Engineer: Which surface of the target, ribonuclease Y, does this nanobody cover?

Target: MERIAAIAESELFTRCLSGIEAAEVDRVFCRHGLPHLLDVARIAWILNLERGCGLRRDVVYAAALLHDIGRAAQYQTGEPHDEAGTRVAVEVLDALPEPLRFSGTDRAAILYAVGGHRGALAGREGDAHEGPATADVLARLIKEADGRSRACFSCAARDACYWSEERKNLSMDI

Starting binder: DVQLQESGGGLVQAGGSLRLSCAASGSLSKYFNVGWWRQAPGKEREFVARISRTGSILLADSVKGRFTISIDSAENTLALQMNRLKPEDTAVYYCFAFRDDTYWGQGTQVTVSS

The two are predicted to dock like this:
């Protein structure tokens, strides 16, 4: 978890996170600040343990902390946050002190999870390029944890929310 | 879930002007920002301009002083006035609206001949 502290304390991460929180100060819907990122990390970690996926904790937490960081650019220019997030995540991970850098395999898995987390421009698609098996598992856990992190069952904005009733988490399952 | 449709693209000589419009199926006033990106063949998409819910405008340096972005609330349309066009402005122009995700139009071609 020393790597996760280094990510959370890095200049670029803190600047992006502060920009997101400032842009969301009057937001009545789900916000994307640090509490959201930690919820995603904890839910993804619970799922990893429950399913025996064997992912390392610092890899799961790094992917969760970085998965929405592109929203800072999105709030500025509308750039899809998975594209901007991949660019920002590369810079954050590569700026870590050398002893704290992730392996090439773990770095690729984290970036794949960040870049594929949510669709953006038109048709995602692309290549259904198969990443390493670990990368695909991580990306799926982060995507699921992101969706399940919304406490729709207690949300004051539930009736005005843009999510369909089928998509909402109307009971506490995790 | 807004649908966006661009119009007003076409062929124009360098130095000329063109006005793009983007019609939206839902109220643009509830989006955090709305704006334009462009993509030339073989190049990455490039930010052009956006206007925020509070009226704050951001323009890319490459178009500053030449392009103007505006919203017509009565018609619920976003406009991009492009003046002093250069061959380098040739691209497909995409309208976008951002609230929780970014929604895109299908694009309109702008070609600036030298």
């Amino acid at each position: 978890m020393e790597r996760i502290a280094a990510i959370a304390e890095s200049e670029l991460f803190t600047r992006c996170l502060s920009g997101i929180e400032a842009a969301e100060v009057d937001r009545v819907f789900c916000r994307h600040g640090l509490p959201h990122l930690l919820d995603v990390a904890r839910i993804a970690w619970i799922l990893n343990l429950e399913r025996g996926c064997g992912l390392r904790r610092d890899v799961v937490y790094a992917a969760a902390l970085l998965h929405d960081i592109g929203r800072a650019a999105q709030y500025q220019t509308g750039e899809p946050h998975d594209e901007a997030g991949t660019r920002v995540a590369v810079e954050v991970l590569d700026a870590l002190p050398e002893p704290l850098r992730f392996s090439g395999t773990d770095r690729a898995a984290i970036l794949y999870a960040v870049g594929g987390h949510r669709g953006a421009l038109a048709g995602r698609e692309g290549d259904a390029h198969e990443g390493p098996a670990t990368a695909d598992v991580l990306a799926r856990l982060i995507k699921e944890a992101d969706g399940r992190s919304r406490a729709c069952f207690s949300c004051a904005a539930r009736d005005a929310c843009y999510w369909s009733e089928e998509r909402k988490n109307l009971s506490m399952d995790i | 879930d807004v649908q966006l449709q661009e119009s007003g693209g076409g062929l124009v000589q360098a130095g000329g002007s063109l006005r793009l419009s983007c019609a939206a199926s839902g109220s643009l006033s509830k989006y955090f920002n709305v704006g334009w990106w462009r993509q030339a063949p073989g190049k990455e998409r490039e930010f052009v301009a956006r206007i925020s819910r509070t009226g704050s405008i951001l323009l890319a340096d490459s178009v500053k002083g030449r392009f103007t972005i505006s919203i017509d609330s009565a018609e619920n349309t976003l406009a991009l006035q492009m003046n002093r066009l250069k061959p380098e402005d040739t691209a497909v122009y995409y309208c976008f609206a951002f609230r929780d995700d970014t929604y895109w139009g299908q694009g309109t071609q702008v070609t600036v001949s030298s």

Analyst: Mainly the target's helix end and loop from Arg71 to Pro80, with Arg27 and Tyr162 nearby. Both chains are numbered sequentially, without an antibody scheme. All structures and outcomes here are predictions, and real binding may differ.

Engineer: Take the binder replacements Leu58→Phe and Thr102→Gly. Leu58 grazes the target's Gln76 and Thr77; Thr102 hydrogen-bonds to its Gln74 and Gly78 backbone.

Analyst: This design ranks far worse, with no reliable placement on the target. Glycine lacks threonine's hydroxyl, a possible cause, though Phe58 may contribute.

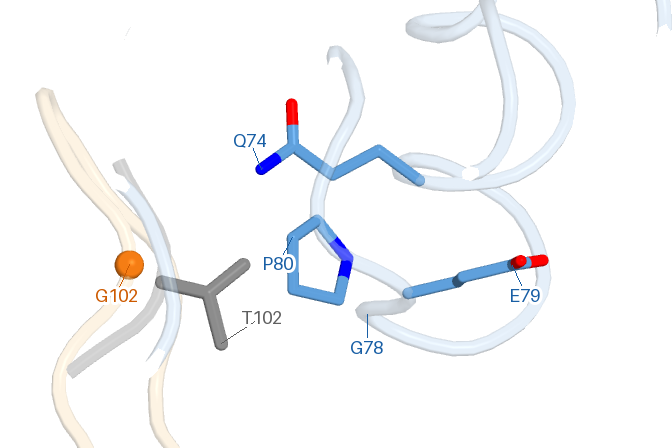
Thr102→Gly overlaid on the earlier pose near target Gln74 and Gly78, with the old side chain gray, the new orange and target residues blue. Throughout, dashed lines are the polar contacts of just the one model drawn; only those that persist from model to model count as bonds in the text.

Engineer: What about Phe32→Tyr and Asn33→Leu in CDR1? Phe32 rests against target Ala23 and Tyr75; Asn33 hydrogen-bonds to Tyr75's backbone.

Analyst: Predicted affinity increases, making this the incumbent, the design to beat. Tyr32 keeps only Tyr75, and Leu33 lies against Tyr75 and Thr77. Nonpolar contact may outweigh the lost hydrogen bonds, including binder Asp100's to target Tyr162.

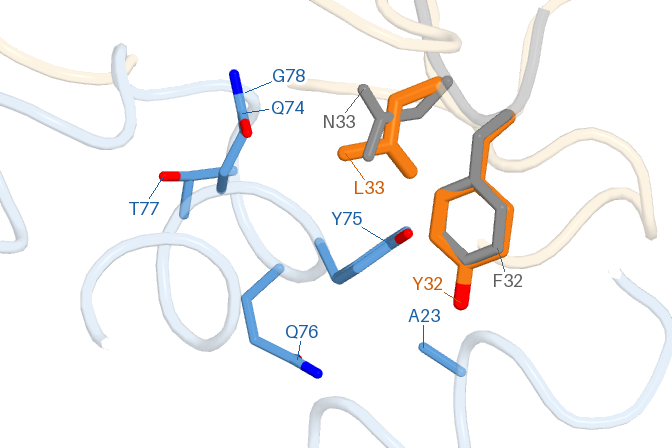
Asn33→Leu and Phe32→Tyr near target Ala23, Tyr75 and Thr77.

Engineer: And Tyr32→His, Leu58→Trp, Phe98→Ile and Asp100→Glu? On the target, Tyr32 contacts Tyr75, Leu58 skims Gln76 and Thr77, Phe98 covers Gln74 and Tyr75, and Asp100 engages Arg27, Arg71 and Tyr162.

Analyst: It comes out level in the prediction, so the incumbent stays. The pose shifts: Glu100 forms salt bridges with target Arg71 and Arg150, binder His32 moves to Ala23 and Arg27, and Ile98 loses Gln74. Gains and losses may cancel.

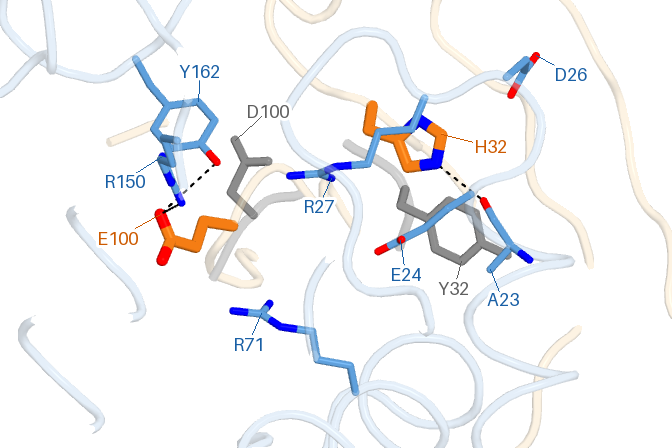
Asp100→Glu and Tyr32→His near target Ala23, Arg27, Arg71 and Arg150.

Engineer: Consider Phe98→Met and Asp101→Glu in CDR3. Phe98 sits against target Gln74 and Tyr75; Asp101 brushes Gln74 and His81.

Analyst: The pair is expected to enhance affinity and is carried forward. Both keep their partners, while binder Asp100 gains hydrogen bonds to target Gln74 and Tyr162. Flexible methionine may let the loop settle, though neither replacement is isolated.

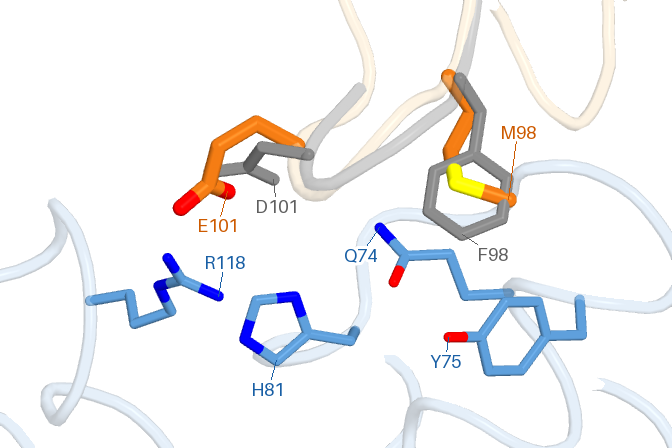
Phe98→Met and Asp101→Glu near target Gln74, Tyr75 and His81.

Engineer: How about Lys30→Ser, Ser56→Asp, Arg99→Glu and Asp100→Glu? The first two lack steady partners. Arg99 grazes target Arg27 and Tyr162; Asp100 pairs with Arg27 and contacts Arg71, Gln74 and Tyr162.

Analyst: Superior by the score, this becomes the incumbent. Glu99 takes over Arg27, while the longer Glu100 forms salt bridges with Arg71 and Arg150 and hydrogen-bonds to target His32. Ser30 and Asp56 stay unengaged. The acids plausibly suit this arginine-rich patch, but credit belongs to the set.

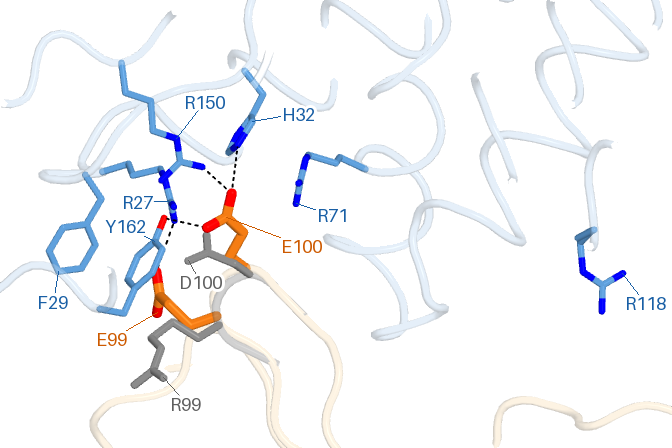
Asp100→Glu and Arg99→Glu near target Arg27, His32, Arg71 and Arg150.

Engineer: Suppose Asp56→Ser, Met98→Ala, Glu100→Asp and Glu101→Asp. Asp56 is unengaged, Met98 covers target Gln74 and Tyr75, Glu100 holds Arg71, Arg150 and their neighbors, and Glu101 skims Gln74 and His81.

Analyst: Predicted affinity decreases. Ala98 merely brushes Gly78. Asp100 keeps both salt bridges but loses hydrogen bonds to target His32, Gln74 and Tyr162. The shorter side chains probably lack reach.

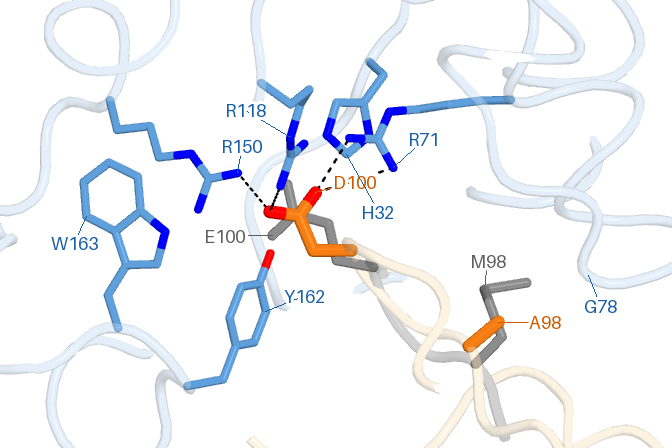
Glu100→Asp and Met98→Ala near target His32, Arg71, Gly78 and Tyr162.

Engineer: What of Glu99→Asp and Thr102→Ser? Glu99 pairs with target Arg27; Thr102 hydrogen-bonds to Gln74 and Gly78.

Analyst: That comes out far behind in the prediction. Asp99 has no steady partner, Ser102 loses both hydrogen bonds, and binder Glu100 trades target Arg71 and His32 for Arg27. Keeping a charge or hydroxyl seems insufficient without the shape that positions it.

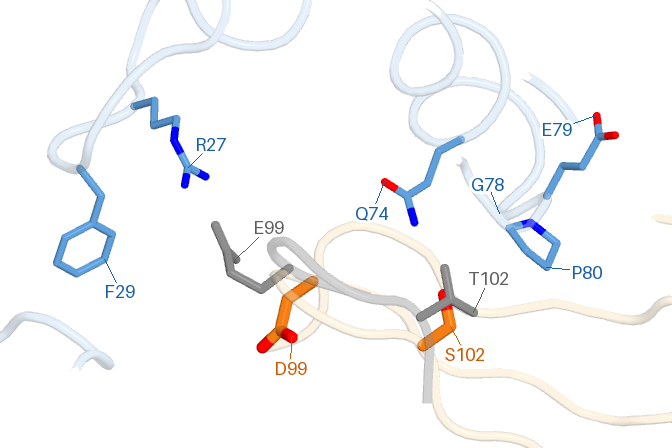
Thr102→Ser and Glu99→Asp near target Arg27, Gln74 and Gly78.

Engineer: And Tyr32→Phe with Leu33→Pro? Both old residues contact target Tyr75, and Leu33 also Thr77.

Analyst: They are expected to reduce affinity sharply. Phe32 hardly reaches Tyr75, Pro33 loses Thr77, and binder Glu100 releases target His32. Phenylalanine contacted Tyr75 in the starting design, so I suspect proline's rigid backbone.

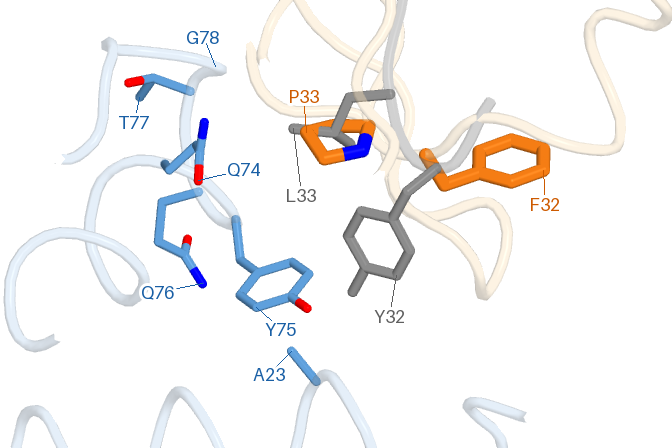
Leu33→Pro and Tyr32→Phe near target Tyr75 and Thr77.

Engineer: Take Leu33→Trp and Phe96→Tyr. Leu33 meets target Tyr75 and Thr77; Phe96 lies against Thr77 and Gly78.

Analyst: The design is greatly inferior by the score, and no dependable pose emerges. Either enlargement might crowd the target's loop.

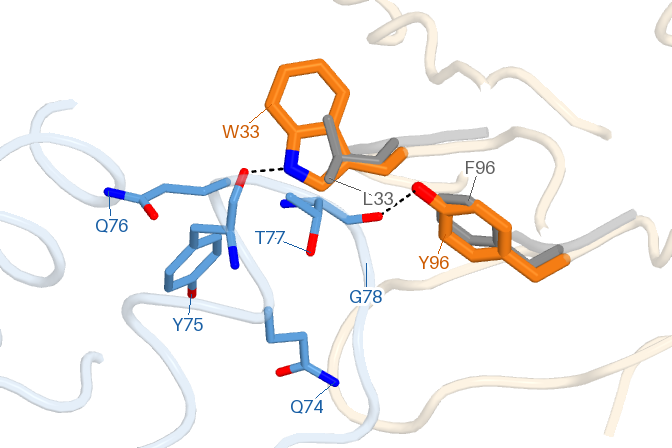
Leu33→Trp and Phe96→Tyr near target Tyr75, Thr77 and Gly78.

Engineer: What happens with Arg50→Gln and Glu101→Val? Arg50, in CDR2, hydrogen-bonds to target Gln76's backbone; Glu101 brushes Gln74 and His81.

Analyst: Predicted affinity decreases steeply. Local contacts don't explain it, since both positions keep theirs. However, binder Glu100 exchanges its Arg71 and Arg150 salt bridges for Arg27 and loses target His32, suggesting an indirect effect on CDR3.

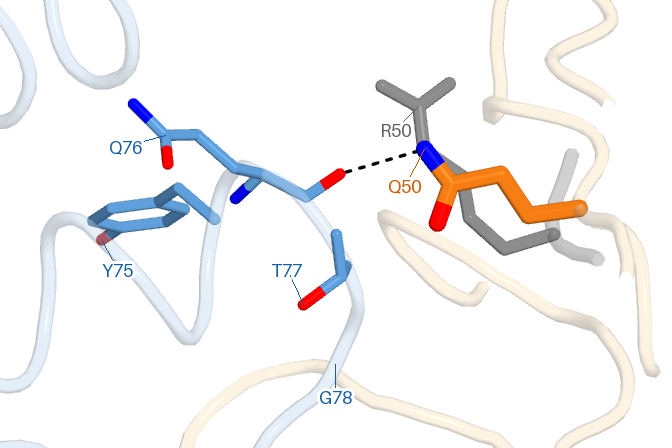
Arg50→Gln near target Gln76 and Thr77.

Engineer: And Arg50→Gln with Glu100→Asp? Arg50 holds target Gln76; Glu100 engages His32, Arg71, Gln74, Arg150 and Tyr162.

Analyst: It ranks worse. Gln50 retains its bond. Asp100 pairs with Arg27, Arg71 and Arg150 but loses target His32 and Gln74, so an extra salt bridge guarantees nothing. The milder drop hints that Val101 contributed to the previous one.

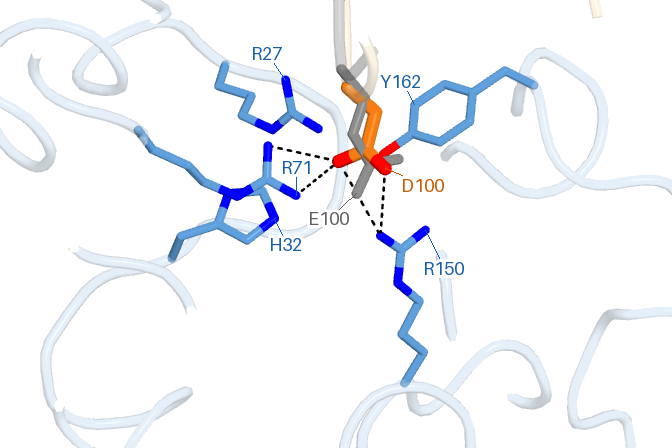
Glu100→Asp near target Arg27, His32, Arg71 and Arg150.

Engineer: Consider Leu58→Gln and Thr102→Val. Leu58 skims target Gln76 and Thr77; Thr102 hydrogen-bonds to Gln74 and Gly78.

Analyst: The incumbent stays, as this is inferior by the score. Gln58 remains peripheral, and Val102 rests on Gln74 without either hydrogen bond. Valine mimics threonine's shape, so the missing hydroxyl is the likely cost.

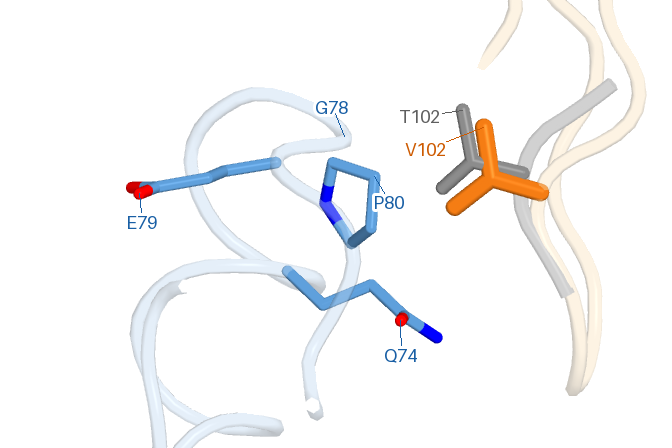
Thr102→Val near target Gln74 and Gly78.

Engineer: How do Tyr32→His and Thr102→Ile fare? Tyr32 contacts target Tyr75, and Thr102 has those same hydrogen bonds.

Analyst: They come out behind in the prediction. Binder His32 meets Ala23 and Tyr75. Ile102 presses on Gln74, Gly78 and Pro80, while binder Phe96 loses Thr77 and Trp104 loses Pro80. Isoleucine may displace its neighbors, besides lacking a hydroxyl.

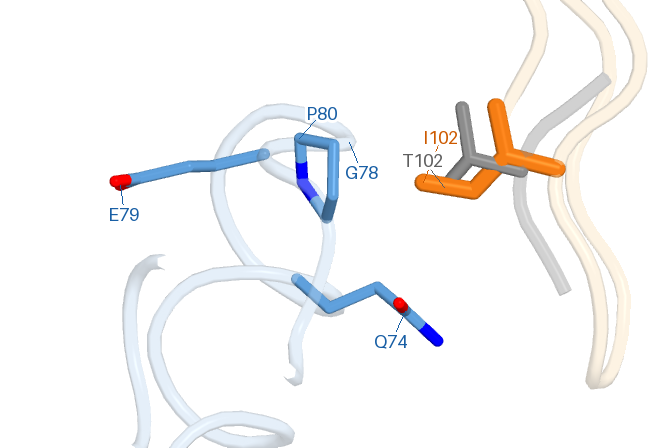
Thr102→Ile near target Gln74, Gly78 and Pro80.

Engineer: What about Leu33→Phe and Leu58→Glu? Leu33 lies against target Tyr75 and Thr77; Leu58 grazes Gln76 and Thr77.

Analyst: This ranks far worse. Phe33 adds Gln76 to leucine's partners, and Glu58 has no lasting contact. The contacts offer no clear explanation; the ring may fit awkwardly, or the new charge may be unfavorable.

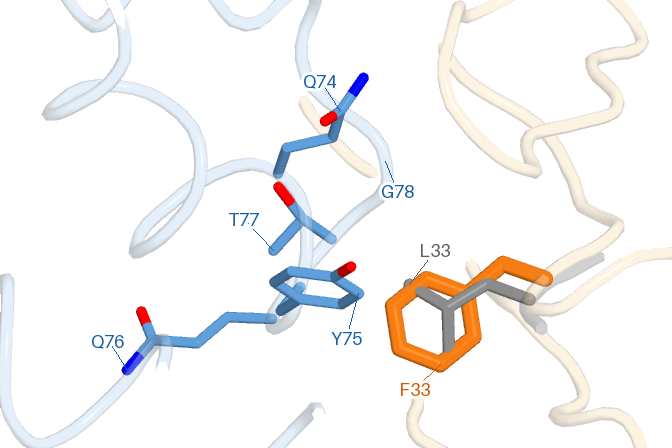
Leu33→Phe near target Tyr75, Gln76 and Thr77.

Engineer: Suppose Ser30→Lys, Met98→Ala, Glu100→Asp and Glu101→Asp. Ser30 is unengaged, Met98 covers target Gln74 and Tyr75, Glu100 holds the Arg71 and Arg150 patch, and Glu101 skims Gln74 and His81.

Analyst: These are expected to reduce affinity. Lys30 only brushes target Phe29, Ala160 and Tyr162. Ala98 loses Tyr75, and Asp100 again sheds hydrogen bonds to target His32, Gln74 and Tyr162. Both designs with this shortened trio fall behind, which implicates it.

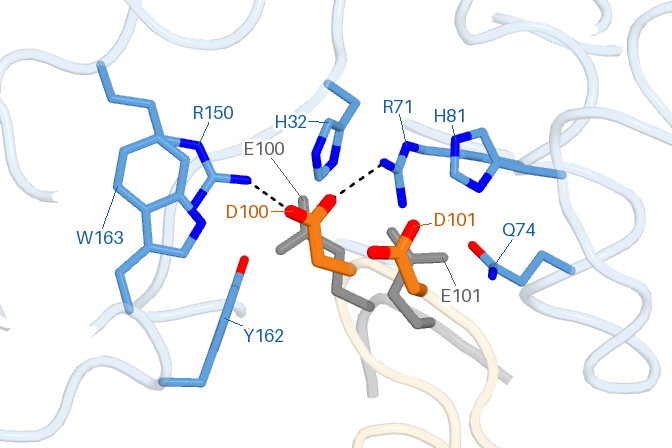
Glu100→Asp and Glu101→Asp near target Arg71, His81, Arg150 and Tyr162.

Engineer: And Leu33→Asn with Glu100→Leu? Leu33 contacts target Tyr75 and Thr77; Glu100 pairs with Arg71 and Arg150 amid several hydrogen bonds.

Analyst: Predicted affinity decreases. Asn33 regains its bond to Tyr75's backbone but loses the nonpolar contacts. Leu100 keeps Tyr162 contact and a backbone bond to Arg71, yet cannot form salt bridges. Both losses probably matter.

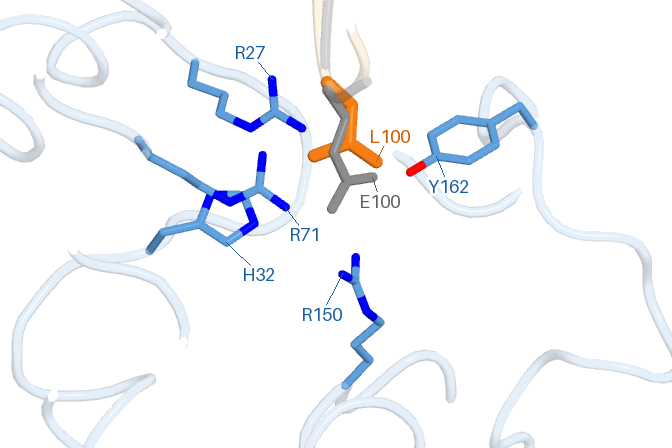
Glu100→Leu near target Arg71, Arg150 and Tyr162.

Engineer: Which design is best overall?

Analyst: The incumbent, carrying Lys30→Ser, Phe32→Tyr, Asn33→Leu, Ser56→Asp, Phe98→Met, Arg99→Glu, Asp100→Glu and Asp101→Glu. It ranks far better than the start, with a confidently predicted interface.

Final binder: DVQLQESGGGLVQAGGSLRLSCAASGSLSSYYLVGWWRQAPGKEREFVARISRTGDILLADSVKGRFTISIDSAENTLALQMNRLKPEDTAVYYCFAMEEETYWGQGTQVTVSS

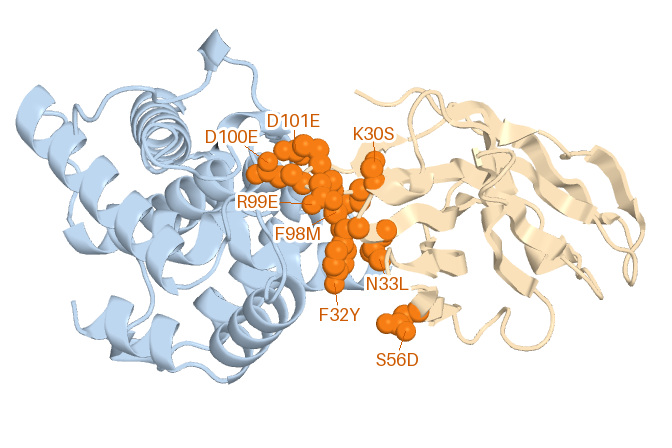
The whole final complex, target pale blue and binder pale orange, with side chains differing from the start as orange spheres.

Engineer: So what does this target want?

Analyst: The predictions favor long acids at binder positions 99 and 100, facing target Arg27, Arg71 and Arg150. They favor Tyr32, Leu33 and Met98 around target Tyr75, and Thr102, whose branched shape and hydroxyl suit Gln74 and Gly78. Binder Trp37, Phe47, Arg50, Phe96 and Trp104 hold the target's Gln76 to Pro80 stretch.

They disfavor designs that shorten those acids, remove the charge at 100, shrink 98 to alanine, put proline or aromatics at 33, or replace Arg50 or Thr102. Because replacements come in groups, each preference remains an inference.